# Fitting a nanobody to an anti-sigma factor antagonist

A binder at this site has to cover hydrophobic side chains on helices while finding hydrogen-bond partners for the hydroxyls and backbone groups beside them. The target is an anti-sigma factor antagonist from Actinomycetota, and the binder is a nanobody. All structures and outcomes here come from computational prediction, not from experiment.

Target sequence: MRDTASKLDPTPVPPNVHSHLRVEVRSEPRATVLAVSGELDLASSPALEEALERVRESDPATLILDLRELVFIDSTGLSVLVKADQRARETGKRFGLVNGPSQVQRLLVLTGLTERLTMADTPEELLSGD

Starting nanobody: EVQLVESGGGLVQPGRSLTLSCAASGFTFSPYFMGWYRQAPGKQRELVAAILDDIAVYADSVKGRFTISRDNAKNSIYLQMNSLRPEDTALYYCAAIGKSSSRTYWGQGTQVTVSS

Modelled complex:
């Protein structure tokens, strides 16, 4: 009776074509926004890196990474954030993050990255600091 | 088990230099994040400098004076502290976060005192 190939109980996402992470790119008048949802970790970080590289081709003056739907981050994920920040500093571009939920923010606070990264509770706050 | 051992602290005069070392052992894989934190009496622990993967970050108060470096073969980091000031006086802690982890490990700290 066990037909484990059954579509009725699939892993609803091919488990890990980095399926635990979704990156949505929105071009807005004052910024390009990458909205990140799910888990940012060793397995899924390449998906965010690819999205960031693709956005850099259009060379936006302001890039916002929206963490509000991010539910988990590990040290590999932190590396992606720090690399994006360093790249922006090196190229004179603005980079900001919208604060995620408390479990994500706790790691950023612990590592001191909240004092290094430009962060706010909403995209509008990041843009108001022109 | 995971251990972080700091060394190199001491009493120095303002304007002088010190090098701190931290050796990590017990990790299955080299940690992605290693960093230096400091805590002065009556203050909260603050980041001084860190390396995440290949990227170094610094607190604004130490930029240009302190340099962090890493030897992955030895799972060690170093902090070269130049042009030391009295406000750099603190207990300096090494910290590490393992690969694919959010758990932070801490050393016991090494004291740096900058005084005339």

Numbering runs sequentially along each chain, without an antibody scheme. Residues belong to the nanobody unless marked as the target's. Of its three binding loops, CDR1 and CDR3 meet around target Ser75, while CDR2 lies near target Val82 and Arg116. Framework residues cover target Leu110. Each mutant is made from, and compared with, the best design so far, called the reference.

## 1. Position 101

What does p.Ser101Leu do in CDR3?

The mutant is predicted to bind more weakly and is set aside. Ser101 makes a backbone-to-backbone hydrogen bond with target Ser75. A larger side chain may disturb that close approach, but the mutant cannot be placed reliably enough to tell.

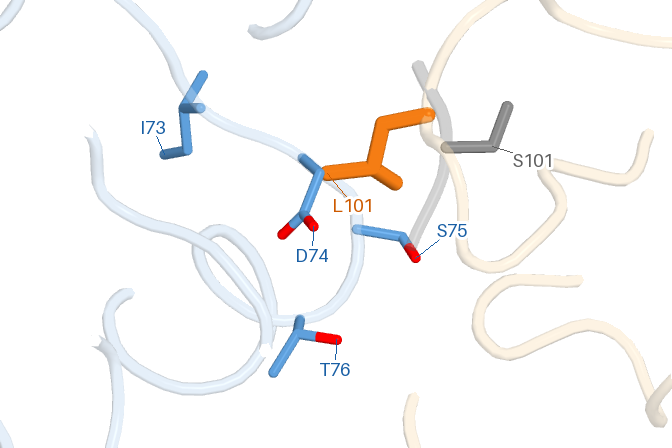
Substitution p.Ser101Leu, overlaid on the reference pose, with the old side chain gray, the new one orange, and target Ile73, Asp74, Ser75 and Thr76 blue. Dashes in these pictures mark polar contacts in a single prediction; the description keeps to bonds found in a majority of the models.

## 2. Positions 101 and 102

How does p.Ser101Arg + p.Ser102Val fare?

Predicted binding is far weaker, so the reference stays. In CDR3, Ser101 bonds to target Ser75 and Ser102 rests against target Leu107. Both replacements add bulk, but with no dependable model of the complex, neither can be singled out.

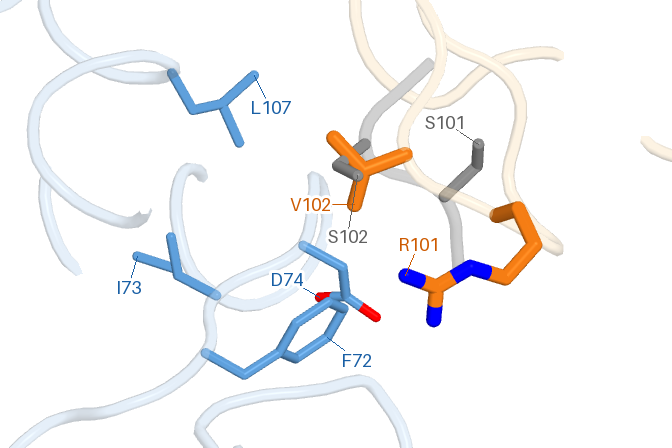
Substitutions p.Ser101Arg + p.Ser102Val, overlaid on the reference pose, with target Phe72, Ile73, Asp74 and Leu107.

## 3. Positions 32 and 97

What follows from p.Tyr32Pro + p.Ile97Pro?

This pair is predicted to bind far more weakly and is dropped. Tyr32 in CDR1 contacts target Ser75 and Thr76, and Ile97 in CDR3 meets the same serine. Proline restricts the backbone and could distort either loop, though the mutant's placement is uncertain.

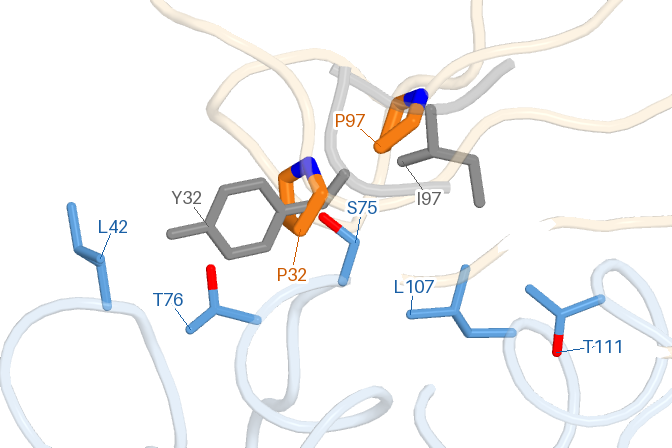
Substitutions p.Tyr32Pro + p.Ile97Pro, with target Ser75, Thr76 and Leu107.

## 4. Position 32

How does p.Tyr32Leu compare?

It is predicted to bind far more tightly and becomes the reference. Leucine keeps tyrosine's contacts with target Ser75 and Thr76. Elsewhere, Asp53 gains a hydrogen bond to target Ser79, and the Lys99 backbone gains one to target Ser75. Removing the bulky ring may let the neighbouring loops settle against this helix.

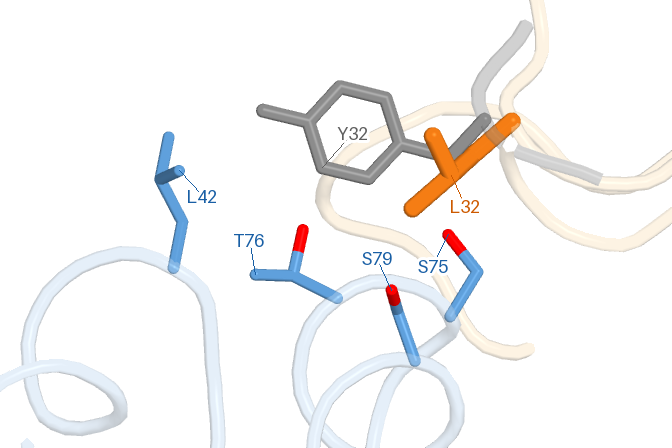
Substitution p.Tyr32Leu, with target Leu42, Ser75, Thr76 and Ser79.

## 5. Positions 97 and 100

What is the effect of p.Ile97Gln + p.Ser100Gly in CDR3?

The mutant is expected to bind far more weakly and is not kept. Ile97 sits against target Ser75, whereas the polar glutamine only grazes the surface. Position 100 trades contact with target Leu42 for backbone hydrogen bonds to target Ser75 and Thr76, which Lys99 loses. Poorer packing at 97 is a plausible cause, but the substitutions are not separated here.

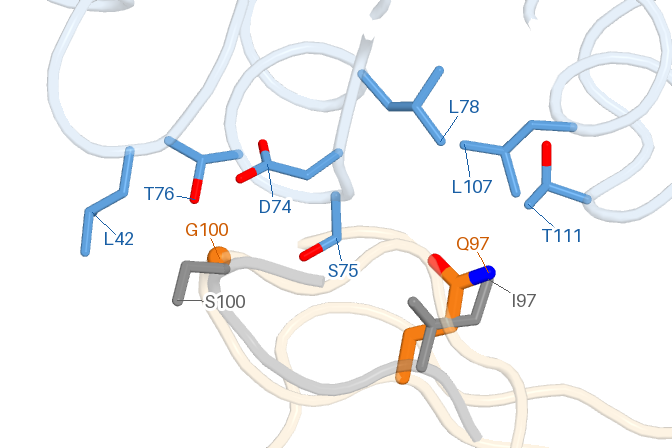
Substitutions p.Ile97Gln + p.Ser100Gly, with target Leu42, Ser75, Thr76 and Leu107.

## 6. Positions 55 and 100

What happens with p.Ile55Thr + p.Ser100Asp?

Modelled binding is far weaker, and the reference stands. Ile55 in CDR2 spans target Val82, Gln86 and Arg116, while the smaller threonine reaches only target Lys83. Asp100 gives up serine's contact with target Leu42 and finds no stable partner. The nanobody shifts, and Gly98 loses its backbone bond to target Ser75. Either substitution could be responsible.

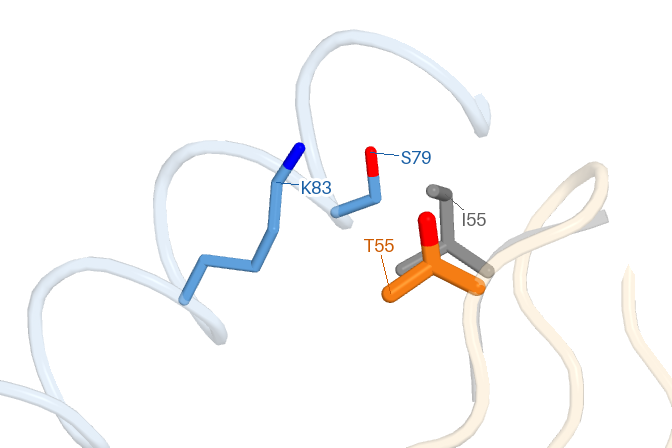
Substitution p.Ile55Thr, with the earlier binder overlaid on the new pose beside target Ser79 and Lys83.

## 7. Position 104

How does p.Thr104Gly affect the design?

It is predicted to bind more weakly and is discarded. Thr104 in CDR3 lies against target Leu110, which glycine scarcely reaches, so the loss may reflect poorer cover of that hydrophobic side chain. Tyr37 also stops packing there, and Asp53 loses its bond to target Ser79.

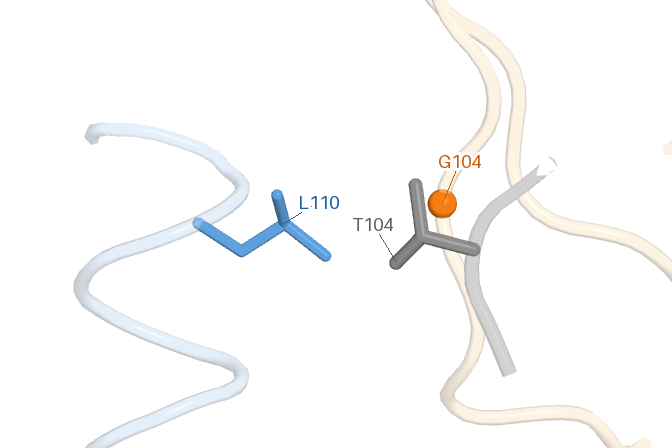
Substitution p.Thr104Gly, with target Leu110.

## 8. Positions 32 and 52

What does p.Leu32Lys + p.Leu52Tyr do?

Far weaker binding is predicted, so both leucines stay. Lys32 still meets target Ser75 but loses target Thr76. In CDR2, Tyr52 keeps target Leu78 and Val82 and reaches target Thr111 and Leu113, but leaves target Ser79, whose bond to Asp53 also disappears. Charge at 32, bulk at 52 or both may fit poorly.

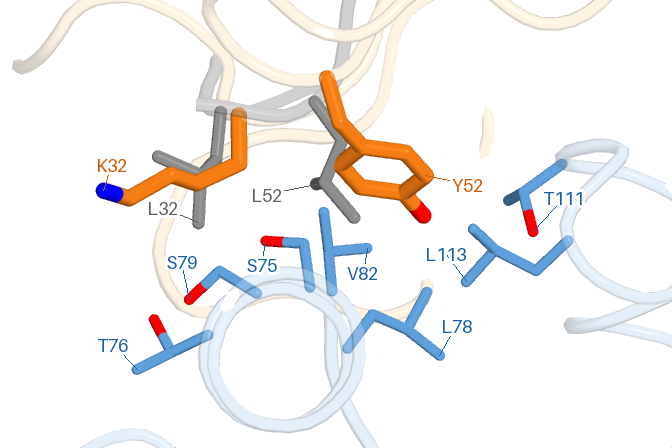
Substitutions p.Leu32Lys + p.Leu52Tyr, with target Ser75, Thr76, Leu78, Ser79 and Val82.

## 9. Position 57

How does p.Val57Asn fare in CDR2?

This mutant is predicted to bind more tightly and takes over as the reference. Asparagine preserves valine's contact with target Arg116 and adds a hydrogen bond to the backbone of target Gly112. Valine's hydrocarbon side chain cannot make such a bond, which probably explains the gain. Ile55 also picks up contact with target Lys83.

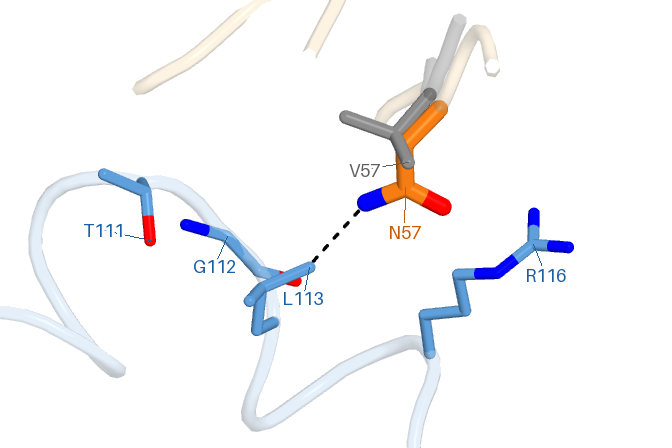
Substitution p.Val57Asn, with target Thr111, Gly112, Leu113 and Arg116.

## 10. Position 101

What follows from p.Ser101Ile?

The design is expected to bind far more weakly, so serine remains. The backbone bond to target Ser75 gives way to glancing contact with target Asp74 and Ser75. Together with the leucine and arginine mutants, this suggests that the loop needs a small residue here.

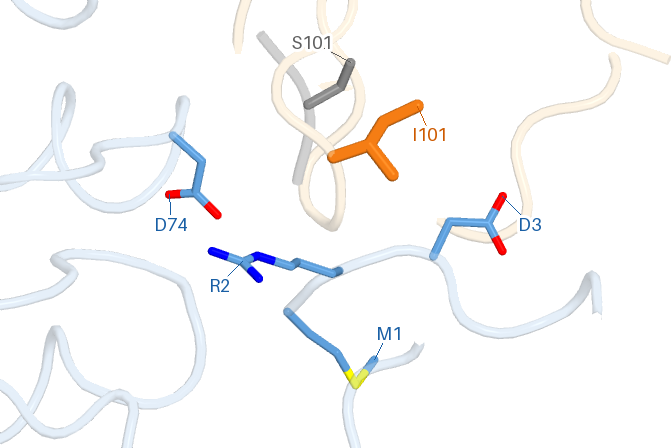
Substitution p.Ser101Ile, with target Met1, Arg2, Asp3 and Asp74.

## 11. Positions 56 and 100

What is the effect of p.Ala56Pro + p.Ser100Gly?

Tighter binding is predicted, and both substitutions enter the reference. Ala56 hardly meets target Arg116, whereas the Pro56 backbone hydrogen-bonds to it. Gly100 exchanges serine's contact with target Leu42 for backbone bonds to target Ser75 and Thr76. Proline may steady CDR2 while glycine lets CDR3 turn closer, though neither is tested alone. Gly100 is at least tolerated here, which casts suspicion on Gln97 in mutant 5.

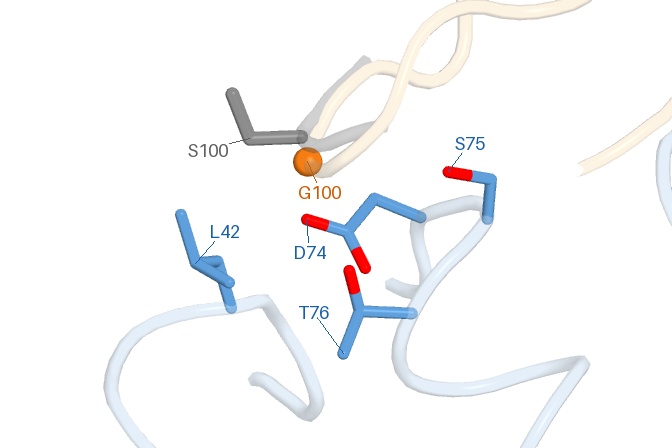
Substitution p.Ser100Gly, with target Leu42, Asp74, Ser75 and Thr76.

## 12. Positions 31 and 33

What happens with p.Pro31Ile + p.Phe33Tyr in CDR1?

Predicted binding is about the same, and the reference is retained. Neither residue at 31 makes lasting contact with the target, and either aromatic ring at 33 rests on target Thr111. Leu32 loses touch with target Thr76, and Ile55 with target Gln86, at no evident net cost.

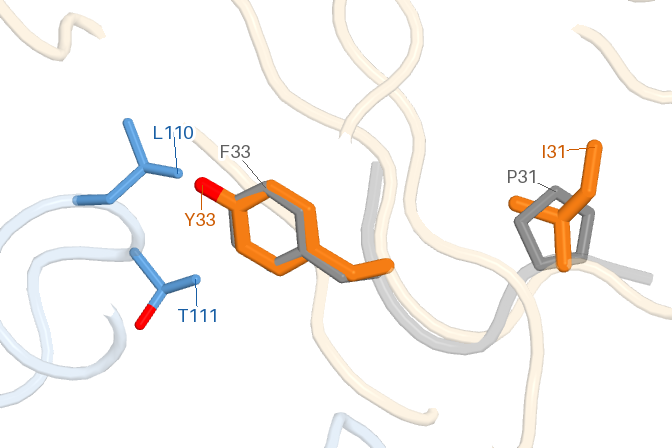
Substitutions p.Pro31Ile + p.Phe33Tyr, with target Leu110 and Thr111.

## 13. Positions 53 and 100

How does p.Asp53Tyr + p.Gly100His compare?

It is predicted to bind far more weakly and is dropped. Asp53 in CDR2 hydrogen-bonds to target Ser79 and forms a salt bridge with target Lys83, whereas neutral tyrosine merely leans on the lysine. His100 contacts target Leu42, and the backbone bonds to target Ser75 and Thr76 pass from position 100 to Lys99. Either change could contribute.

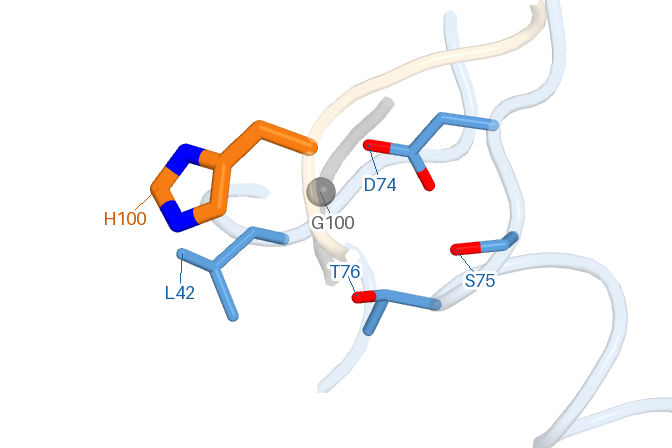
Substitution p.Gly100His, with target Leu42, Asp74, Ser75 and Thr76.

## 14. Position 53

What does p.Asp53Tyr do alone?

Modelled binding is weaker, so aspartate stays. Tyrosine again touches target Lys83 without replacing the salt bridge or the bond to target Ser79. The loss is smaller than in mutant 13, implying that His100 adds a penalty there.

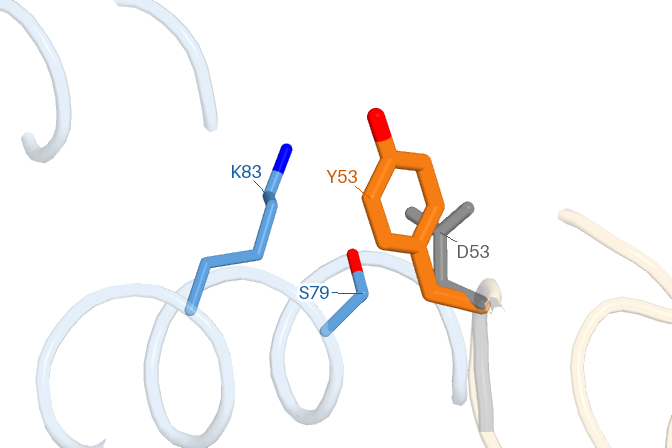
Substitution p.Asp53Tyr, with target Ser79 and Lys83.

## 15. Position 57

How does p.Asn57Gln fare?

Binding is predicted to be essentially unchanged, and asparagine is kept. The longer glutamine bonds to the backbone of target Thr111 instead of target Gly112, and rests on that glycine instead of target Arg116. Either amide apparently finds a backbone partner.

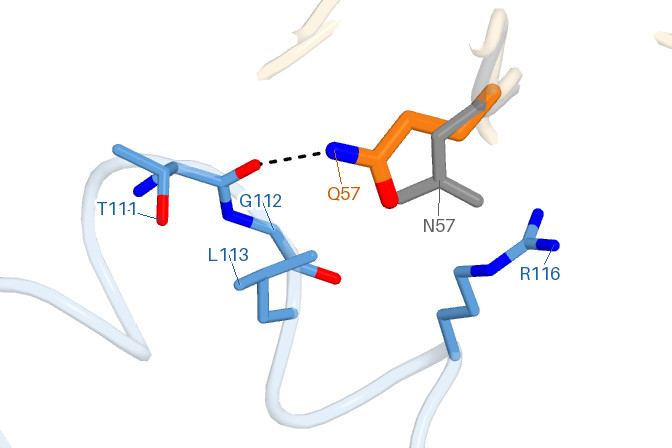
Substitution p.Asn57Gln, with target Thr111, Gly112, Leu113 and Arg116.

## 16. Position 32

What follows from p.Leu32Pro?

The mutant is predicted to bind about as tightly as the reference, which stays. Leucine contacts target Ser75 and Thr76, while proline only brushes the serine, and Asp53 loses its salt bridge to target Lys83. The contacts do not explain why this costs so little. The result does suggest that shedding tyrosine matters more than leucine's packing, and that Pro97 is the likelier problem in mutant 3.

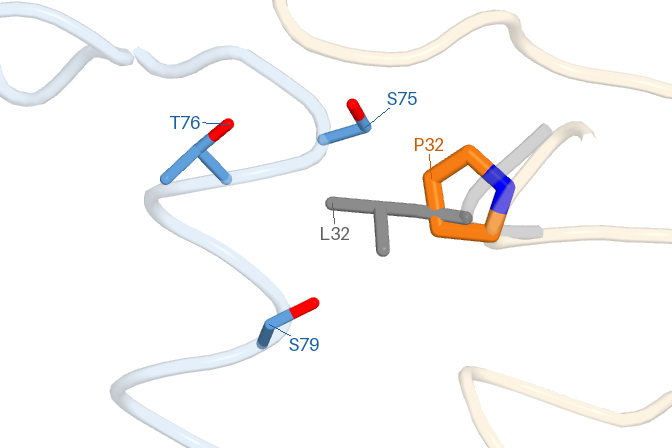
Substitution p.Leu32Pro, with target Ser75, Thr76 and Ser79.

## What the target asks of a binder

The best design is mutant 11, carrying p.Tyr32Leu + p.Ala56Pro + p.Val57Asn + p.Ser100Gly. It is predicted to bind far more tightly than the start.

Its sequence: EVQLVESGGGLVQPGRSLTLSCAASGFTFSPLFMGWYRQAPGKQRELVAAILDDIPNYADSVKGRFTISRDNAKNSIYLQMNSLRPEDTALYYCAAIGKGSSRTYWGQGTQVTVSS

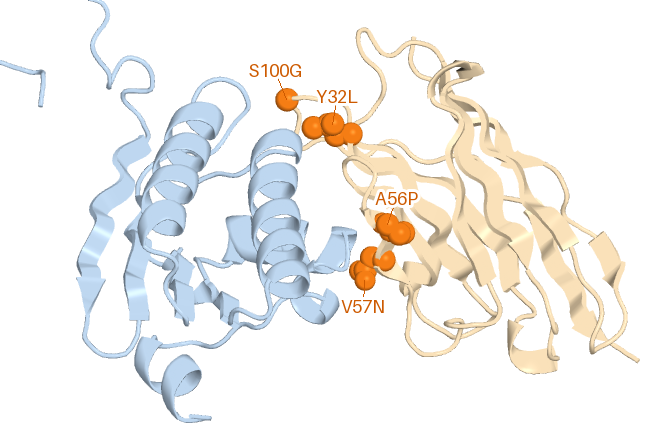
The whole final complex, with the target pale blue, the nanobody pale orange and side chains that differ from the start as orange spheres.

Around target Ser75 and Thr76, the predictions favor small CDR3 residues that bond through their backbones (Gly98, Gly100 and Ser101), with leucine or proline at 32. In CDR2, they favor aspartate at 53 facing target Ser79 and Lys83, and an amide at 57 for the backbone of target Thr111 or Gly112. Pro56 and Gly100 are supported as a pair.

Packing completes the interface: Leu52 and Ile55 around target Val82, Ile97 on target Ser75, an aromatic ring at 33 on target Thr111, and Tyr37, Thr104 and Trp106 over target Leu110.

The predictions argue against tyrosine at 32 or 53, large side chains at 101 and glycine at 104. Paired substitutions add less certain warnings against histidine or aspartate at 100 and against replacing Leu52, Ile55 or Ile97.